# Mutating a minibinder against the toxin RelE

The binder covers a helical surface of RelE, a bacterial addiction module toxin. A small hydrophobic patch of alanine, leucine, methionine and isoleucine lies there among charged side chains, most of them acidic. The binder is a 94-residue minibinder that meets this surface mainly with its third and fourth helices.

Target sequence: MMEIFWTMLASQDRKRIREYIAEQNLMAAIELDERIGYSASSLAGQPYKGRNGRVEGTRELVIHPHFVLVYEVDSQWGKVYILRVLHTAQKWP

Starting binder sequence: SEKSENRRRVKRAIKEFAKEAIKKGKSAKYARALASLMKKYLKDFSYILVKAFGKSLAKGELSKEKAAKFFKMVELSEEQIEEVASAAEEFRKN

Folding the sequences together gives this model.
């Protein structure tokens, strides 16, 4: 089981997403935030289930048709770093 | 400071929630009890989320379970979540 770490940028992304959605539908924001959380946690047992990311050295896990977790696997130290959480319409990198 | 400004906005949002609820005929007792717990637990939380939560409470849209899910984002203990979710349910019923 790998250890999951959230970067400051990924945590800020997650905060902005739930705030953006909550202005329209609070329950949708809560449900999506739960899905983001457990999707990231699932990488502890399945770190390679996401696809190869657009940036070399990263991987991407689709959370929902509209959202992607960008992450990095450090297999030497048994760690997964959640780098970003992006809406699919966002330009990235 | 940004922290002090957020606290002021959160306090205002909670006050507005309780005032509007009482104006619309909700129990002042339960509205104020819930508002007190919201002030205690949400003072450093996102103003945007607190405001959205207050609107959903006022519309009667939040069961005890849904209110508990909101407070899980605040990283409260299970006991604290039960306390505030129970207060939200009493407010909804009255």
């Amino acid at each position: 089981m790998m250890e999951i770490f959230w970067t400051m940028l990924a945590s800020q992304d997650r905060k902005r997403i739930r705030e953006y959605i909550a202005e329209q539908n609070l329950m949708a924001a809560i449900e999506l935030d739960e899905r983001i959380g457990y999707s990231a946690s699932s990488l502890a047992g399945q770190p390679y289930k996401g696809r190869n990311g657009r940036v070399e050295g990263t991987r991407e896990l689709v959370i929902h048709p509209h959202f992607v977790l960008v992450y990095e696997v450090d297999s030497q130290w048994g760690k997964v770093y959640i780098l970003r959480v992006l809406h699919t319409a966002q330009k990235w990198p | 400071s940004e922290k002090s400004e957020n606290r002021r906005r959160v306090k205002r949002a909670i006050k507005e929630f309780a005032k509007e609820a009482i104006k619309k005929g909700k129990s002042a007792k339960y509205a104020r009890a819930l508002a007190s717990l919201m002030k205690k637990y949400l003072k450093d939380f996102s103003y945007i989320l607190v405001k959205a939560f207050g609107k959903s409470l006022a519309k009667g849209e939040l069961s005890k379970e849904k209110a508990a899910k909101f407070f899980k984002m605040v990283e409260l203990s299970e006991e604290q979540i039960e306390e505030v979710a129970s207060a939200a349910e009493e407010f909804r019923k009255n």

All structures and binding outcomes here are computed predictions, not measurements. Each trial mutates the parent, meaning the best design so far, and is compared with it.

## Trial 1: Ser46 to Tyr

Is Ser46 to Tyr favourable or unfavourable for binding?

Prediction: Strongly unfavourable, so the starting design remains the parent. Ser46, in a binder loop, rests against the target's Glu19 and hydrogen bonds to it. With tyrosine, the binder has no reliable placement on RelE. Tyrosine also has a hydroxyl, but its ring probably holds that group too far out to make the same bond.

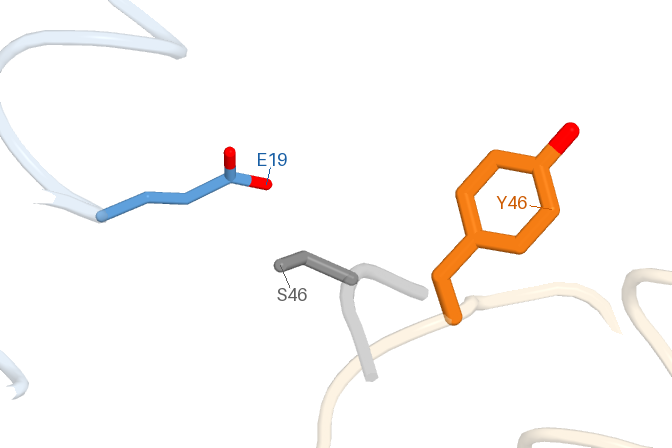
Ser46 to Tyr laid onto the parent's pose, with the old side chain gray, the new one orange and target Glu19 blue. Dashes in these pictures mark polar contacts in a single prediction; the description keeps to bonds found in a majority of the models.

## Trial 2: Leu49 to Asp and Lys66 to Ile

If a variant with Leu49 to Asp and Lys66 to Ile were built, would it beat the parent at binding RelE?

Prediction: Probably not; it would fall far short. In the parent, Leu49 on helix 3 lies against target Arg18 and Glu19, and Lys66 on helix 4 against target Met27. The variant yields no trustworthy complex. Aspartate offers less packing surface and brings negative charge near Glu19, a plausible cost, though either mutation could be responsible.

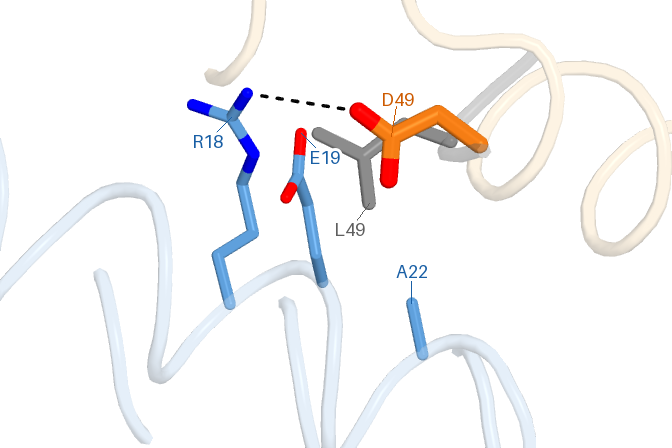
Leu49 to Asp, with target Arg18, Glu19 and Ala22.

## Trial 3: Ala52 to Gly

Would dropping Ala52 to Gly from the panel mean missing a better binder?

Prediction: No, drop it; modelled binding declines steeply. The methyl group of Ala52, on binder helix 3, meets target Ala22, and without it the binder's position becomes uncertain. Glycine may both leave a gap and loosen the helix through its flexible backbone.

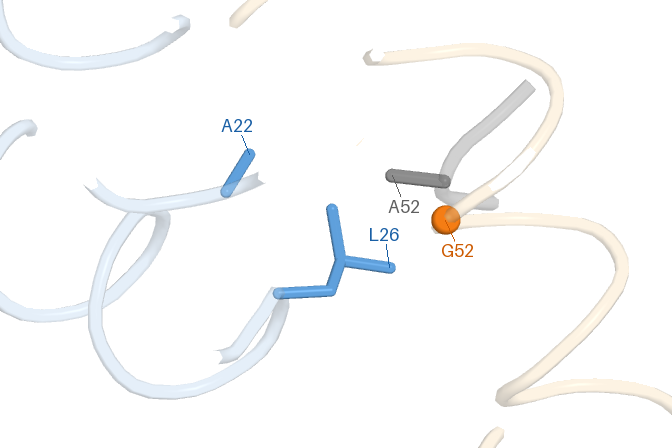
Ala52 to Gly, with target Ala22 and Leu26.

## Trial 4: Leu62 to Phe and Phe70 to Pro

Do Leu62 to Phe and Phe70 to Pro give better affinity than the parent has?

Prediction: No, much poorer predicted affinity. The binder's loop residue Leu62 only grazes target Met27, whereas Phe70 on helix 4 covers target Leu26 and Ile30. No dependable bound arrangement emerges for the pair. Proline is the likelier culprit, since it removes the aromatic ring and disrupts helical hydrogen bonding, but it is not tested alone.

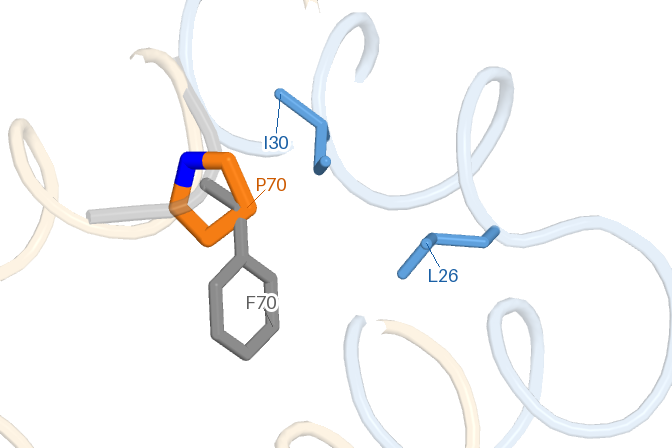
Phe70 to Pro, with target Leu26 and Ile30.

## Trial 5: Phe70 to Trp

A quick check on Phe70 to Trp: gain, loss, or wash?

Prediction: A large loss. Tryptophan keeps the aromatic character with which the binder's Phe70 meets target Leu26 and Ile30, yet the variant does not dock convincingly. The larger double ring may be the wrong shape for these two branched side chains.

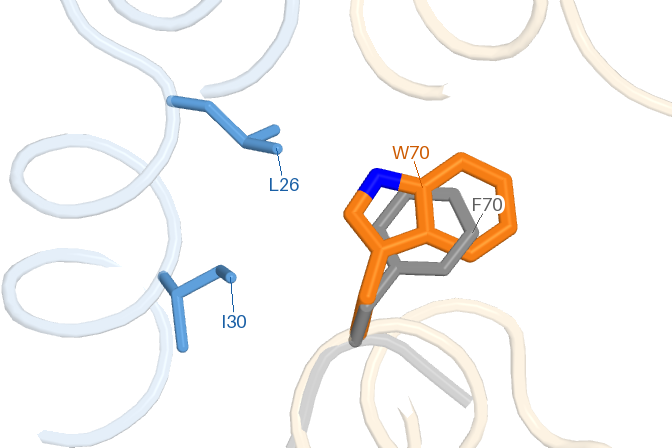
Phe70 to Trp, with target Leu26 and Ile30.

## Trial 6: Phe53 to Leu and Leu62 to Tyr

Is the variant with Phe53 to Leu and Leu62 to Tyr a poorer binder than the parent?

Prediction: Yes, it is expected to be far poorer. Phe53 on binder helix 3 presses on target Leu26, while the binder's Leu62 just brushes target Met27. The new contacts are too uncertain to read. Leucine may cover Leu26 less fully than a ring does, or tyrosine may sit badly in the loop.

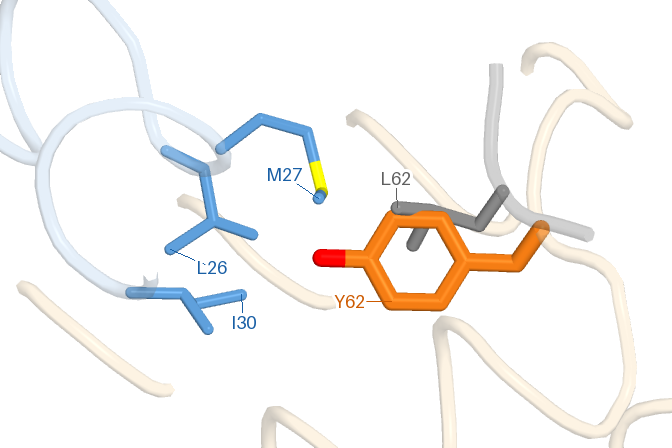
Leu62 to Tyr, with target Leu26, Met27 and Ile30.

## Trial 7: Ala52 to Leu

Does Ala52 to Leu count as favourable or unfavourable for binding?

Prediction: Unfavourable, by a wide margin. The contact between binder Ala52 and target Ala22 gives way to a poorly defined complex. Since glycine also fares badly, the position seems to be sized for a methyl group, with leucine too bulky to let the helices approach.

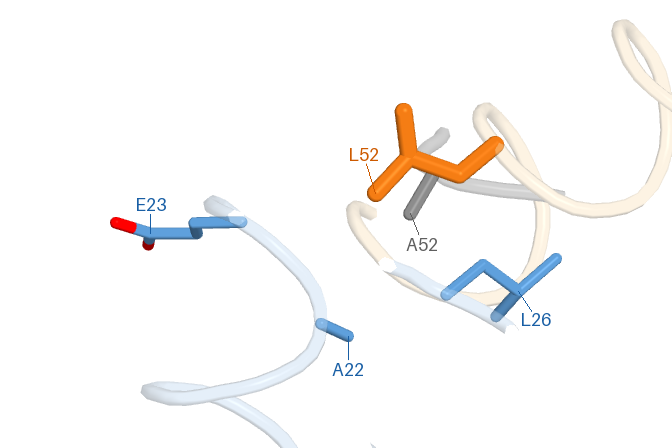
Ala52 to Leu, with target Ala22, Glu23 and Leu26.

## Trial 8: Ile48 to His and Ala52 to Ile

Would a binder built with Ile48 to His and Ala52 to Ile outdo the parent?

Prediction: Probably not; it would trail far behind. On the parent's helix 3, Ile48 lies across target Glu19 and Glu23, and Ala52 meets target Ala22. The variant finds no secure seat. Crowding at position 52 would agree with the leucine result, although the more polar histidine may also contribute.

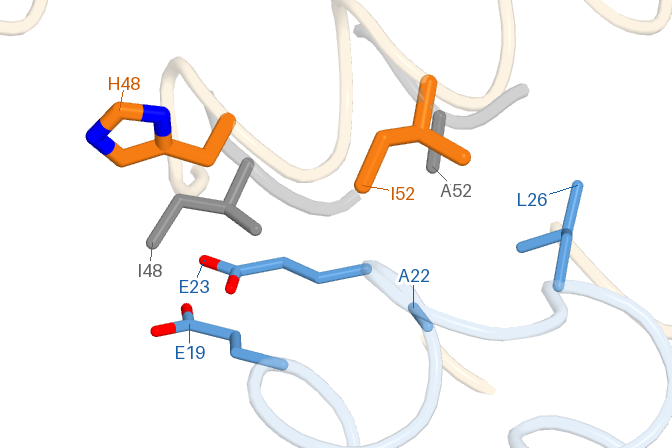
Ala52 to Ile and Ile48 to His, with target Glu19, Ala22, Glu23 and Leu26.

## Trial 9: Phe53 to Asn and Lys69 to Ala

If the variant with Phe53 to Asn and Lys69 to Ala were left out, would a better binder be missed?

Prediction: No; computed binding falls sharply. The parent sets Phe53 against target Leu26, and its Lys69 on helix 4 forms a salt bridge with target Glu34. Asparagine is small and polar, and alanine has no charge to pair. Either change could explain why the variant cannot be placed with any certainty.

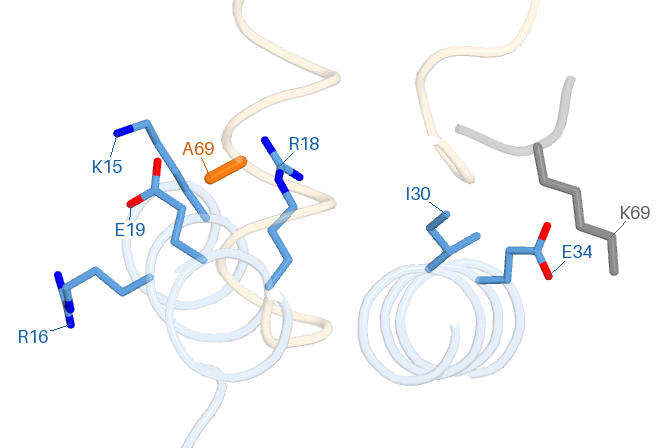
Lys69 to Ala laid onto the parent's pose, with target Lys15, Arg16, Arg18, Glu19, Ile30 and Glu34.

## Trial 10: Ser56 to Tyr

Does Ser56 to Tyr raise affinity above the parent's?

Prediction: No, predicted affinity is about equal, and the parent stays. Ser56 on binder helix 3 scarcely reaches target Leu26, whereas tyrosine settles against it. Meanwhile binder Ala52 switches from target Ala22 to Leu26, and binder Ile48 loses its contact with target Glu19. The gains and losses appear to cancel.

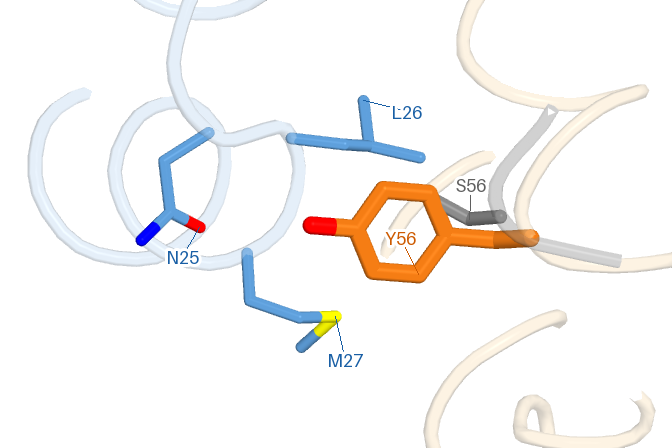
Ser56 to Tyr, with target Asn25, Leu26 and Met27.

## Trial 11: Phe53 to Met

Is Phe53 to Met a gain, a loss, or a wash?

Prediction: A heavy loss. The binder's Phe53 presents a flat, rigid ring to target Leu26, and with flexible methionine no credible binding mode appears. Hydrophobicity alone seems insufficient here, a reading that also fits the double mutants carrying leucine or asparagine at this position.

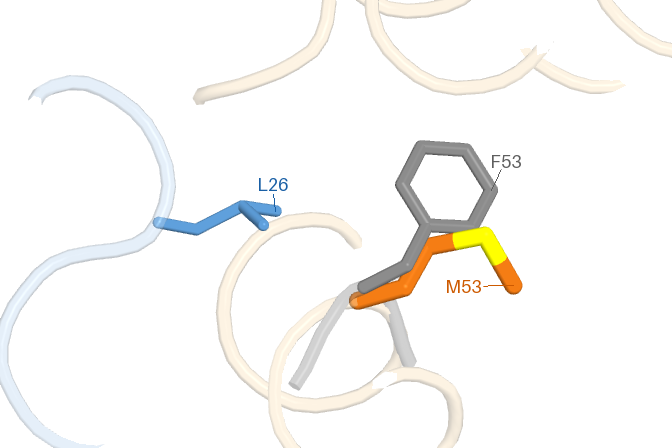
Phe53 to Met, with target Leu26.

## Trial 12: Ile48 to Met

Does Ile48 to Met make a poorer binder than the parent?

Prediction: Yes, a much poorer one as modelled. Binder Ile48 leans on target Glu19 and Glu23, while the methionine variant has no well-defined interface. A compact, branched side chain becomes a longer, more mobile one, but without new contacts to inspect, the cause is unclear.

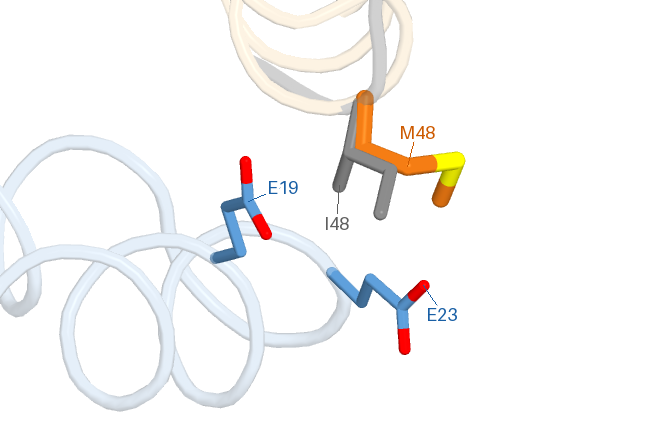
Ile48 to Met laid onto the parent's pose, with target Glu19 and Glu23.

## Trial 13: Leu49 to Phe and Ser56 to Pro

Taken together, are Leu49 to Phe and Ser56 to Pro favourable or unfavourable?

Prediction: Very unfavourable. Both sit on binder helix 3, where Leu49 contacts target Arg18 and Glu19 and Ser56 skims target Leu26. How the variant would sit on RelE is unresolved. Phenylalanine could crowd the leucine's space, and proline could kink a helix that carries much of the interface.

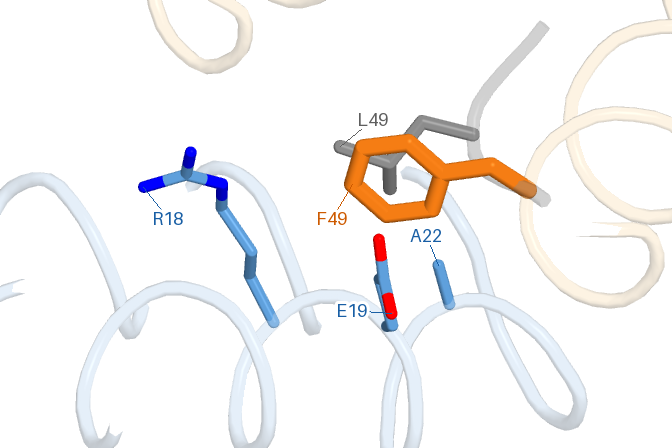
Leu49 to Phe, with target Arg18, Glu19 and Ala22.

## Trial 14: Lys24 to Gln

Assuming the Lys24 to Gln variant were built, would it beat the parent at binding RelE?

Prediction: Most likely, yes, and it becomes the new parent. Position 24 lies on binder helix 1, where neither lysine nor glutamine makes lasting contact with the target, so the contacts do not explain the gain. Removing a positive charge might act indirectly, through the binder's own fold.

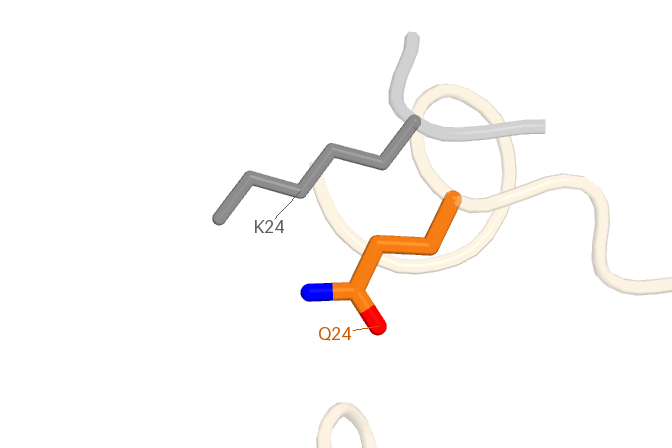
Lys24 to Gln, with no target residue near enough to be drawn.

## Trial 15: Lys69 to Arg

Would skipping Lys69 to Arg mean missing a better binder?

Prediction: Yes, keep it; it is expected to bind far better, and it joins Gln24 in the parent. Before the mutation, binder Lys69 forms a salt bridge with target Glu34 and also lies against that residue and target Ile30. Arginine keeps only the salt bridge, so the gain does not come from extra partners. Its flat guanidinium group may pair with the carboxylate in a better geometry than lysine's amine can.

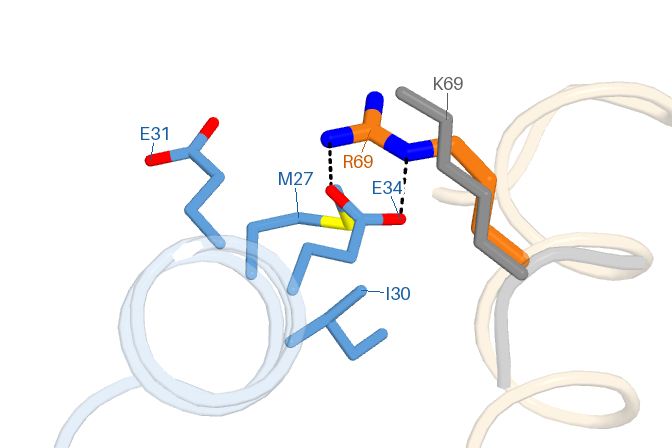
Lys69 to Arg, with target Met27, Ile30, Glu31 and Glu34.

## Trial 16: Ser63 to Asp and Phe71 to Leu

Do Ser63 to Asp and Phe71 to Leu improve on the parent's affinity?

Prediction: Yes, computed affinity is better, and both are carried forward. Neither binder position, 63 in a loop or 71 on helix 4, touches RelE consistently before or after. Aspartate may stabilize the start of helix 4, or leucine may fit better within the binder. Both ideas are conjecture, and the credit cannot be divided.

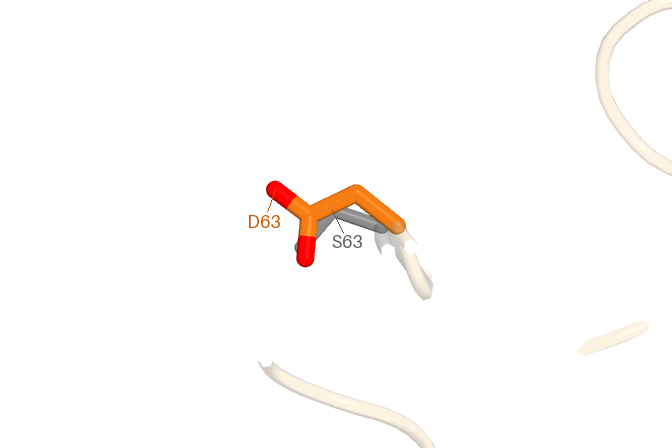
Ser63 to Asp, with no target residue near enough to be drawn.

## Trial 17: Ser56 to Phe and Phe70 to Met

Ser56 to Phe with Phe70 to Met: gain, loss, or wash?

Prediction: A large loss, so the parent is unchanged. Binder Phe56 lies against target Leu26, which serine hardly reaches, and binder Met70 keeps the contacts with target Leu26 and Ile30. Binder Ala52 parts from target Ala22, but that also happens at no net cost in trial 10. Since a ring at position 56 is tolerated there, suspicion falls on losing the Phe70 ring, without proof. Touching the same residues need not mean fitting them equally well.

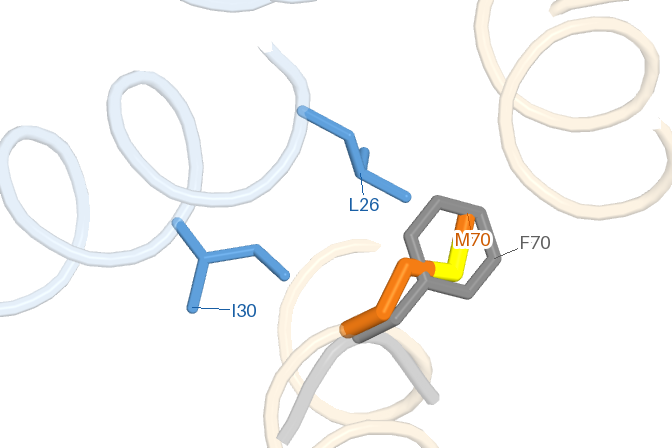
Phe70 to Met, with target Leu26 and Ile30.

## Trial 18: Ser46 to Tyr and Ser56 to Phe

Is a binder carrying Ser46 to Tyr and Ser56 to Phe poorer than the parent?

Prediction: Yes, it is predicted to be far poorer. The parent's Ser46 hydrogen bonds to target Glu19, and its Ser56 lightly touches target Leu26. The variant gives no believable complex. Tyrosine at position 46 is damaging alone in trial 1, so it is the likely cause in this improved background too.

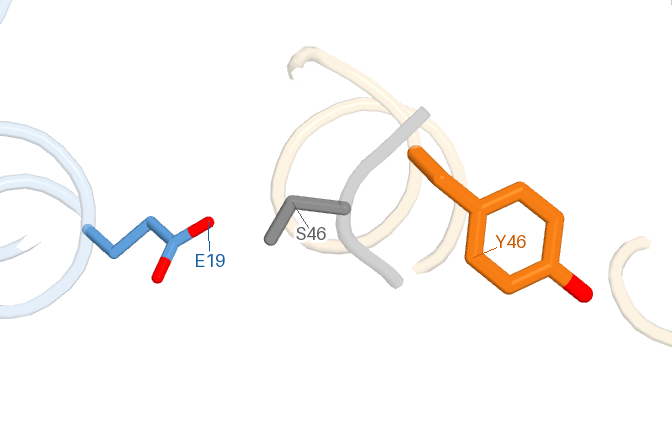
Ser46 to Tyr, with target Glu19.

## Trial 19: Ala35 to Gly and Ile48 to Lys

Are Ala35 to Gly and Ile48 to Lys favourable or unfavourable for binding?

Prediction: Neither; the pair looks neutral and is not kept. Position 35 on binder helix 2 has no steady partner on RelE in either form. Binder Lys48 keeps isoleucine's contact with target Glu19 but loses the one with Glu23. A positive charge near these acids may compensate, although no salt bridge appears. The improved parent may also be more forgiving than the one in which methionine fares so badly.

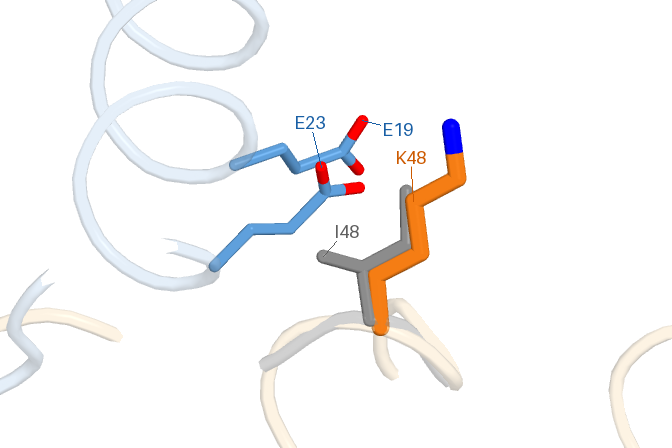
Ile48 to Lys, with target Glu19 and Glu23.

## The design with Lys24 to Gln, Ser63 to Asp, Lys69 to Arg and Phe71 to Leu

The best design overall is the one from trial 16, which carries these four mutations. It is predicted to bind far better than the starting design, and its interface is modelled with confidence.

Final binder sequence: SEKSENRRRVKRAIKEFAKEAIKQGKSAKYARALASLMKKYLKDFSYILVKAFGKSLAKGELDKEKAARFLKMVELSEEQIEEVASAAEEFRKN

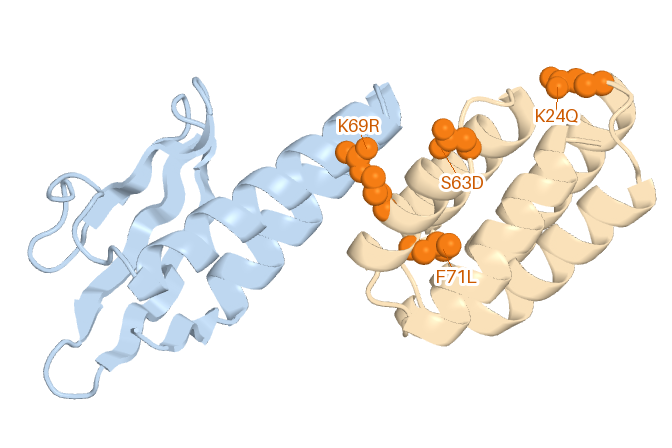
The whole final complex, with RelE pale blue, the binder pale orange and the side chains that differ from the start as orange spheres.

## What does RelE want from a binder?

The predictions favor closely fitted hydrophobic side chains at the centre. Binder Phe53 and Phe70 share target Leu26, with Phe70 also reaching Ile30, and the small Ala52 faces target Ala22. Around them, binder Leu49 lies against target Arg18 and Glu19, and binder Lys66 against target Met27, though neither is mutated alone. Binder Met73, which is never varied, contacts target Arg18, Ile30 and Asp33.

At the acidic edges, the predictions favor serine at binder position 46 to hydrogen bond with target Glu19, and arginine at 69 to pair with target Glu34. Isoleucine suits binder position 48, where lysine is tolerated in one pairing. Away from the interface, the binder benefits from Gln24 and from Asp63 and Leu71 together, for reasons the contacts do not reveal.

The predictions argue against tyrosine at binder position 46, methionine at 48, shrinking or enlarging Ala52, and replacing either central phenylalanine, even with another hydrophobic residue. Proline in the contact helices also looks unwise, although it appears only alongside other mutations. A ring at position 56 adds contact with target Leu26 but brings no predicted gain in any variant tried.